User: What surface of this bacterial nucleotidyltransferase does the nanobody cover?

Target: MSNDIRWQQRFFNYQKALKQLKAGVDLSAQRELSLLEKQGIIQAFEYTHELAWKTMKDFLDYKGSTEQIYGSKDATRQAFLMGLIAHGEDWMRMILSRNLTSHTYDEKTVEEIVNEVLGNYSFRFEELEQKLSTLLKEESL

Starting nanobody: EVQLVESGGGVVQPGGSLRLSCVASRINYRLKMIAWYRQTPGNQRDWLATIERNDRALYADSVKGRFTVSRDNAKNTVYLQMNSLRPEDTALYYCRDQLNGYWGQGTLVTVSS

This is the structural model for those sequences.
Amino acid sequence: MSNDIRWQQRFFNYQKALKQLKAGVDLSAQRELSLLEKQGIIQAFEYTHELAWKTMKDFLDYKGSTEQIYGSKDATRQAFLMGLIAHGEDWMRMILSRNLTSHTYDEKTVEEIVNEVLGNYSFRFEELEQKLSTLLKEESL
Amino acid sequence: EVQLVESGGGVVQPGGSLRLSCVASRINYRLKMIAWYRQTPGNQRDWLATIERNDRALYADSVKGRFTVSRDNAKNTVYLQMNSLRPEDTALYYCRDQLNGYWGQGTLVTVSS
């Protein structure tokens, strides 16, 4: 049965995307990644981040936020102010990293972004997933 | 350039224990995802265990239950606790930064009666 609440439908897709990203993190914990695998990490990061900020937007809309959210930066700022996420500076850095993946084929920059995804951003996504899972269970009561 | 430095190797009897330490050569270099490997003569380095930034740990089947990887953030140090050591654990042990690819020079562990 499909979920009629928009943020919850998107959250399900977010969980699936995060699972794929975490599989890449687990692989990197055991060995050096190939260039192809690093490109896959970039794509997984892009998709997971898109779902993250859109889920945050949908959740804030559902909770009656009056702030207009025009993109990932707005969604991130409002989510931080509402306590949905912590470490706002890391989340803002994700936005910069996401923009760089769209504009560069520089191998050094790709490597730096991959290292930030594997060593930092993936844990921020896990924190959001845990927070939204808790809120989902509260809504089911 | 960053180098990792292992310590704590030595000679121990079968069934004994050792704790290895891994630190960075630069004081401001934070250890995030650190793995332990070992190498015997003529063989490739075998992955043993990894500790992630969030302190989640992964282990190779060959050492699960006997080895524990841990971190002390205040000392910026990663440890490998090795218990119930066997002669086949005799090897040169390395730590590696899994994100940036830096290796240590290794510390020798000898398990003999």

Model: It covers a mostly helical patch formed by two stretches of the target, one around Asp26, Ala29 and Glu32, the other from Asn115 to Glu126. All structures and outcomes here are computed, so measurements could tell a different story.

User: The first round is Asn54Val in the binder's CDR2, where asparagine rests against target Phe123. What happens?

Model: Predicted affinity is about the same, so the starting design remains the current lead. Valine keeps that contact, which may explain the tolerance, although binder Leu99 loses its backbone hydrogen bond to target Asn115.

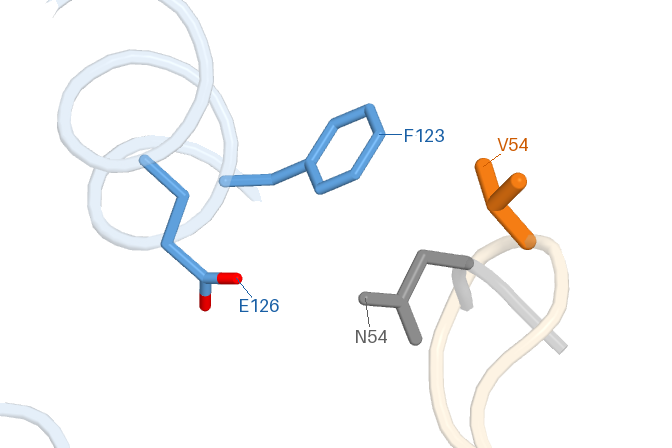
Asn54Val is shown with the old side chain in gray, the new one in orange, and target Phe123 and Glu126 in blue. Throughout, dashed lines are the polar contacts of just the one model drawn; the text counts only contacts that most of the models share.

User: Binder Glu52 sits near target Asp26, another negative charge. What about Glu52Asn?

Model: It is predicted to be tolerated, without gain, and is not kept. Asparagine removes the charge pairing and touches target Phe123, suggesting that the repulsion costs little.

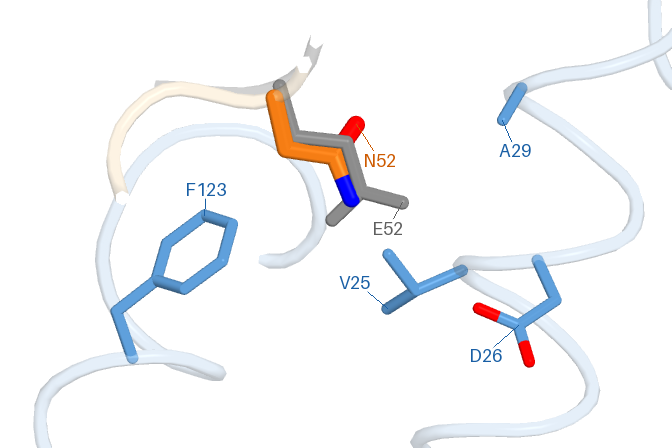
Glu52Asn appears with target Val25, Asp26, Ala29 and Phe123.

User: In CDR3, Leu99 lies against target Leu118 and Gly119, and its backbone bonds to Asn115. How does Leu99Phe fare?

Model: Predicted affinity decreases sharply, so leucine stays. No reliable binding arrangement emerges, perhaps because the rigid ring is too bulky for this spot.

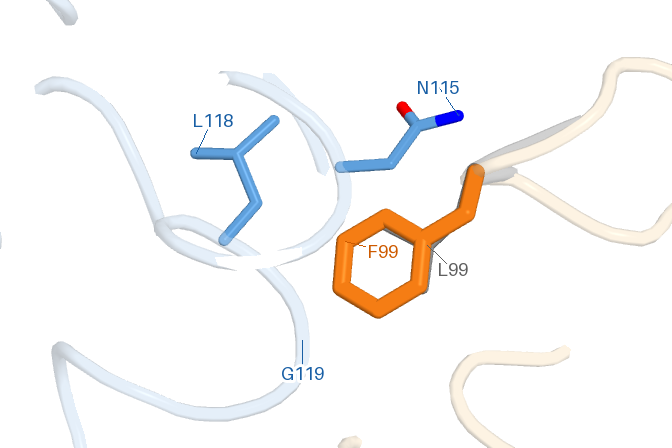
Leu99Phe is laid onto the earlier pose beside target Asn115, Leu118 and Gly119.

User: And Met33Ser in CDR1, where methionine touches target Ala29?

Model: That is expected to hurt badly and is dropped. The binder's placement becomes uncertain. Small, polar serine probably cannot replace methionine's long hydrophobic reach.

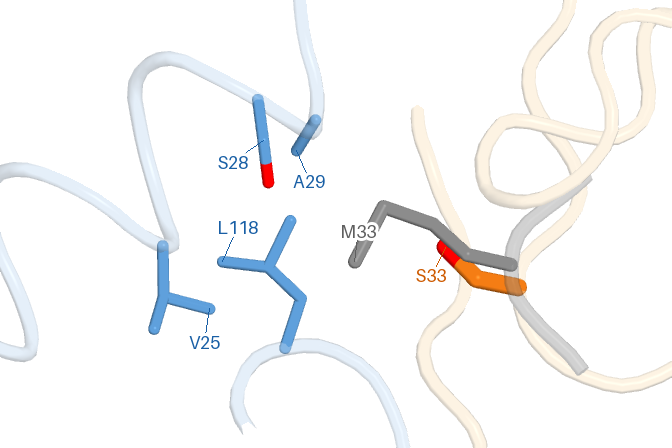
Met33Ser is shown with target Val25, Ser28, Ala29 and Leu118.

User: Next come Arg56Gln, Arg96His and Asn100Phe together. What do the original residues do?

Model: Binder Arg56 forms salt bridges with target Asp26 and Glu126, near the target's positive Lys22. Binder Arg96 pairs with target Glu32, and binder Asn100 hydrogen-bonds to target Asn115. The combination is predicted to be very damaging and is discarded. It yields no dependable complex. Losing salt bridges is a plausible cause, but no single substitution can be blamed.

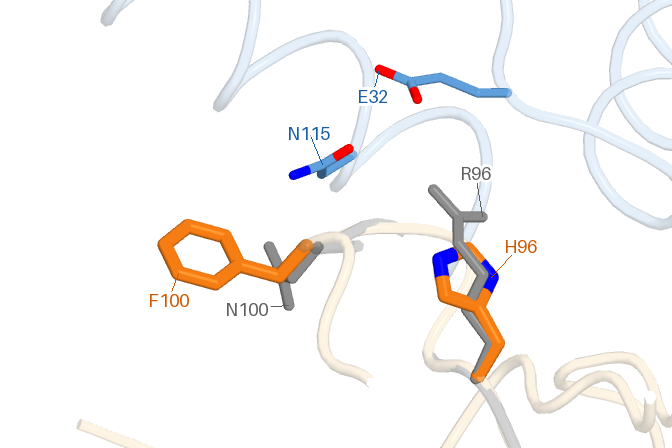
Asn100Phe and Arg96His are laid onto the earlier pose with target Glu32 and Asn115.

User: Binder Arg53 bonds to the backbone of target Gly119, touches Phe123 and lies near the target's Arg124. What does Arg53Pro do?

Model: Predicted affinity increases, making this the current lead. Proline gives up the hydrogen bond and nestles against target Gly119 and Phe123. Its compact nonpolar ring may suit that surface and stiffen CDR2, while also removing a charge repulsion.

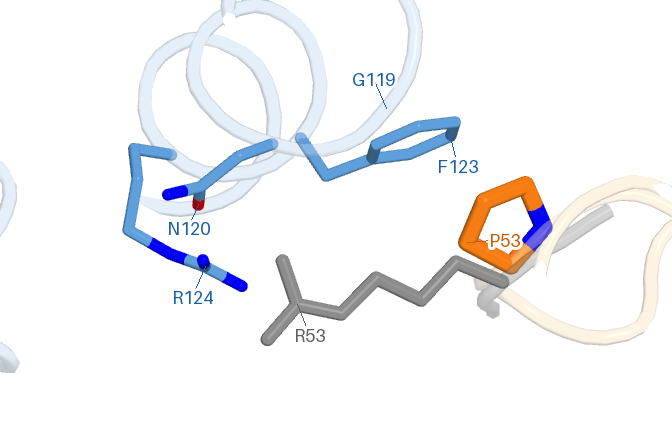
Arg53Pro appears with target Gly119, Asn120, Phe123 and Arg124.

User: How about Thr50Asp? This binder threonine touches target Ala29 and hydrogen-bonds to its backbone.

Model: Predicted affinity falls steeply, and threonine stays. The variant cannot be placed with confidence. Aspartate lacks the hydroxyl donor and would probably bury a charge against the target backbone.

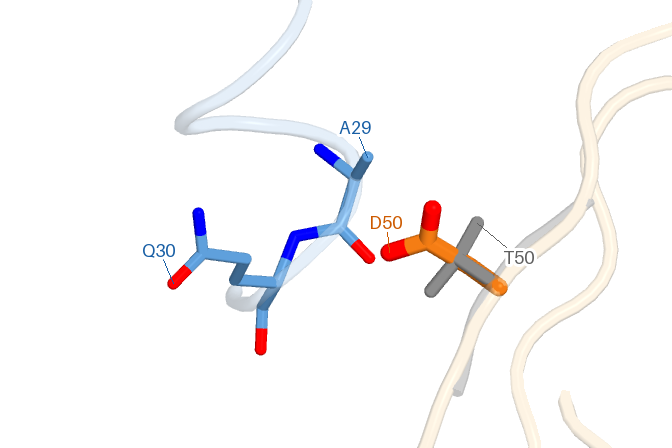
Thr50Asp is laid onto the earlier pose near target Ala29 and Gln30.

User: Leu31 in CDR1 has no consistent target contact. What comes of Leu31Arg?

Model: It is expected to help and joins the current lead. Arginine makes no steady contact either, but neighbouring binder Arg30 now forms a salt bridge with target Glu116 and touches Asn120, while approaching the target's positive Arg93. The benefit may be indirect, through a shift in the loop.

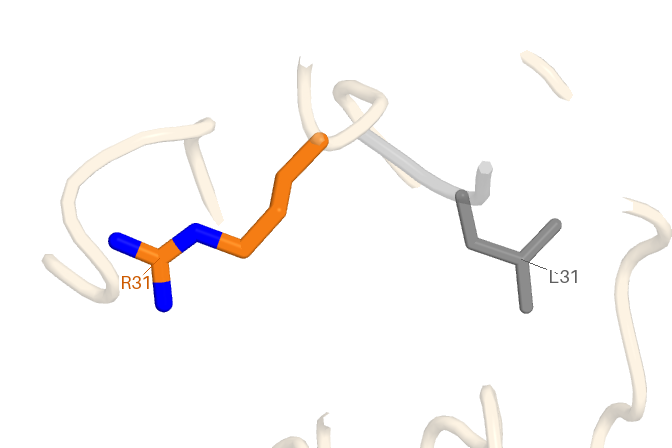
Leu31Arg is shown with the old binder laid onto the new pose and no target residue close enough to draw.

User: What about Glu52Leu, Leu99Ile and Asn100Leu together?

Model: In the current lead, binder Glu52 touches target Phe123 near Asp26, binder Leu99 contacts target Leu118, and binder Asn100 grazes target Asn115. The trio is predicted to be advantageous, and all three carry forward. Binder Leu52 keeps the Phe123 contact without the charge, Ile99 fits against target Asn115, Leu118 and Gly119, and binder Leu100 remains peripheral. Binder Arg56 is also no longer near target Lys22. Better nonpolar fit is plausible, though the credit cannot be divided.

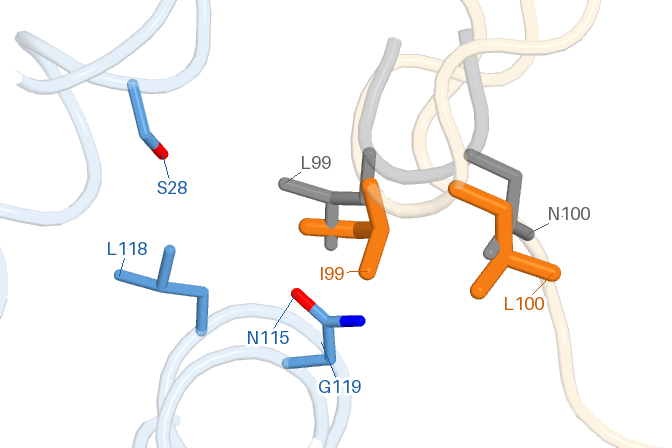
Leu99Ile and Asn100Leu appear with target Ser28, Asn115, Leu118 and Gly119.

User: Binder Ala57 makes no lasting contact with the target. What does Ala57Pro do?

Model: Predicted affinity hardly moves, so alanine stays. Proline also lacks a steady contact, and CDR2 apparently accommodates it.

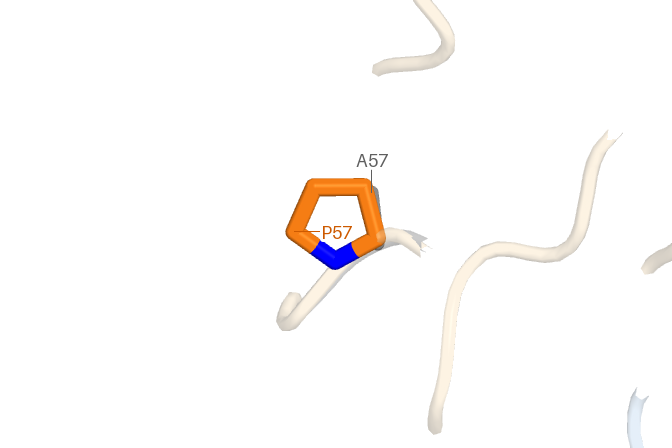
Ala57Pro is shown with no target residue near enough to draw.

User: Binder Pro53 now rests on target Phe123. And Pro53Ser?

Model: It is expected to hurt, so proline remains. Serine touches Phe123 and restores the hydrogen bond to the backbone of target Gly119. Since both arginine and serine make that bond yet trail proline, shape or rigidity probably matters more here.

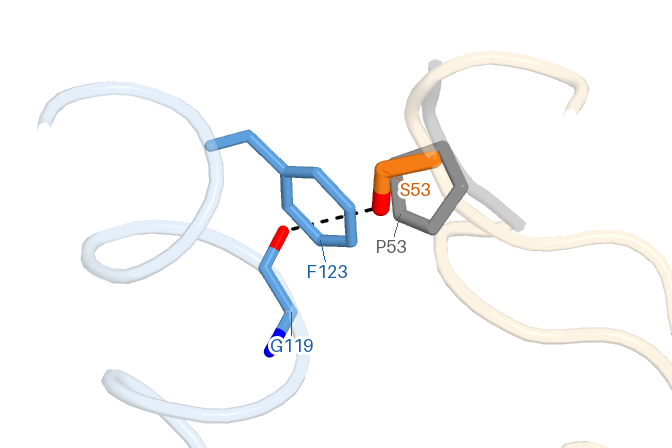
Pro53Ser appears beside target Gly119 and Phe123.

User: How do Thr50Arg, Arg96His and Ile99Leu fare together?

Model: Beforehand, binder Thr50 bonds to the backbone of target Ala29, binder Arg96 pairs with target Glu32, and binder Ile99 covers target Asn115, Leu118 and Gly119. A large decrease in predicted affinity follows, and the current lead stands. No trustworthy arrangement is found. Leucine serves at position 99 in earlier leads, so suspicion falls on the other two substitutions, though neither is isolated.

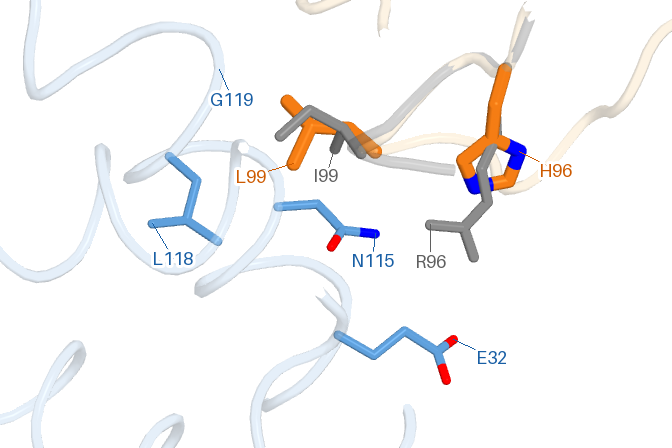
Ile99Leu and Arg96His are laid onto the earlier pose with target Glu32, Asn115, Leu118 and Gly119.

User: And Arg30His with Leu52Trp and Ile99Tyr?

Model: Binder Arg30 bridges to target Asp90 and Glu116 and touches Asn120. Binder Leu52 meets target Phe123, and Ile99 occupies its patch around target Leu118. This set is predicted to be severely damaging and is not kept.

Binder His30 has no steady contact, though binder Arg31 picks up target Asp90. The tryptophan reaches target Val25, Ala29 and Phe123 and bonds to the Leu118 backbone, while the tyrosine extends to target Lys38 and Val114 and bonds to Glu111. However, binder Met33 loses target Ala29, and binder Gln98 loses its bond to target Ser28. The big rings may gain contacts at the expense of the central fit, but their effects cannot be separated from the histidine's.

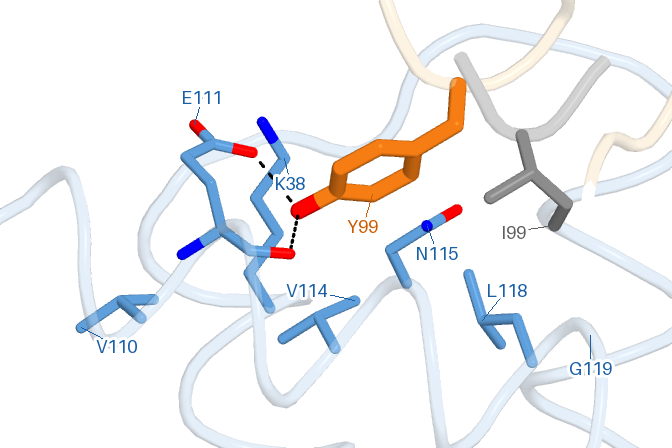
Ile99Tyr is shown with target residues including Lys38, Glu111, Val114, Asn115 and Leu118.

User: Binder Gln98 touches target Ala29 and hydrogen-bonds to the backbones of Ser28 and Ala29. What about Gln98Leu?

Model: It is expected to hurt greatly, so glutamine stays. Leucine still touches target Ala29 but makes neither bond, and binder Arg31 now lies near target Arg124. Leaving those backbone groups without their partner is the likely cost.

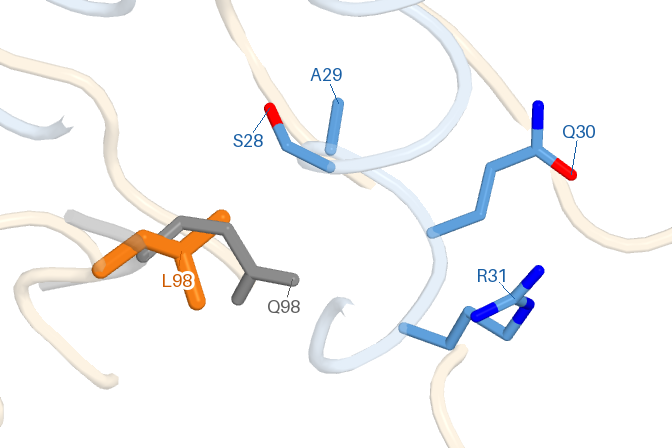
Gln98Leu appears with target Ser28, Ala29, Gln30 and Arg31.

User: What does Ile99Thr do, where the binder's isoleucine meets target Asn115, Leu118 and Gly119?

Model: Predicted affinity decreases, and isoleucine is retained. Threonine touches only target Asn115. It branches similarly but is probably too short and polar to cover the rest.

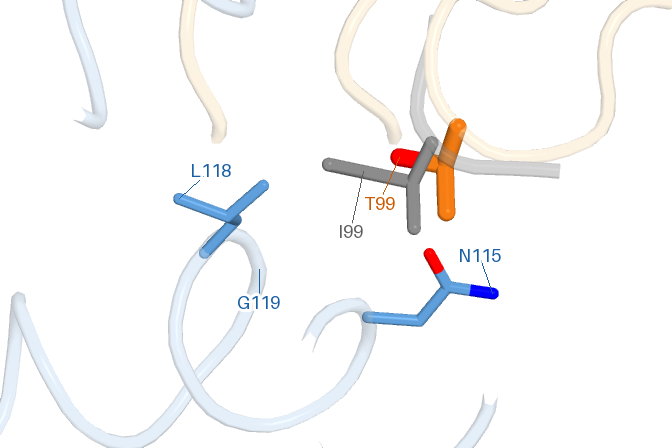
Ile99Thr is shown beside target Asn115, Leu118 and Gly119.

User: Which design is best overall?

Model: The one carrying Leu31Arg, Glu52Leu, Arg53Pro, Leu99Ile and Asn100Leu. It is predicted to bind far better than the start, with a confidently modelled interface.

Final nanobody: EVQLVESGGGVVQPGGSLRLSCVASRINYRRKMIAWYRQTPGNQRDWLATILPNDRALYADSVKGRFTVSRDNAKNTVYLQMNSLRPEDTALYYCRDQILGYWGQGTLVTVSS

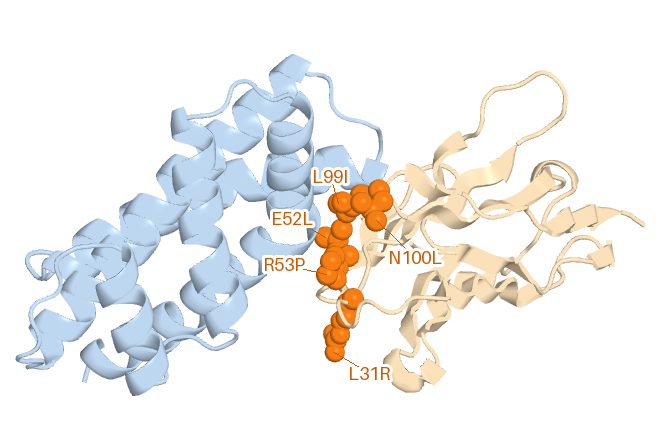
The final complex shows the target in pale blue and the binder in pale orange, with side chains that differ from the start as orange spheres.

User: So what does this target want from a binder?

Model: The predictions favor neutral hydrogen-bonding side chains facing the target backbone at Ser28 and Ala29, supplied by binder Thr50 and Gln98, with hydrophobic Met33 alongside. They also favor proline at binder position 53 against target Phe123, and a medium aliphatic residue at 99 against target Leu118 and Gly119.

Around this centre, binder Arg30, Arg56 and Arg96 pair with the target's acidic residues, though their individual worth is untested. Arginine at binder position 31 seems to help indirectly, while 52, 54 and 57 allow some variation. In the binder, the predictions argue against adding charge at 50, shrinking 33 to a polar residue, removing the amide at 98, or placing an aromatic or small polar side chain at 99.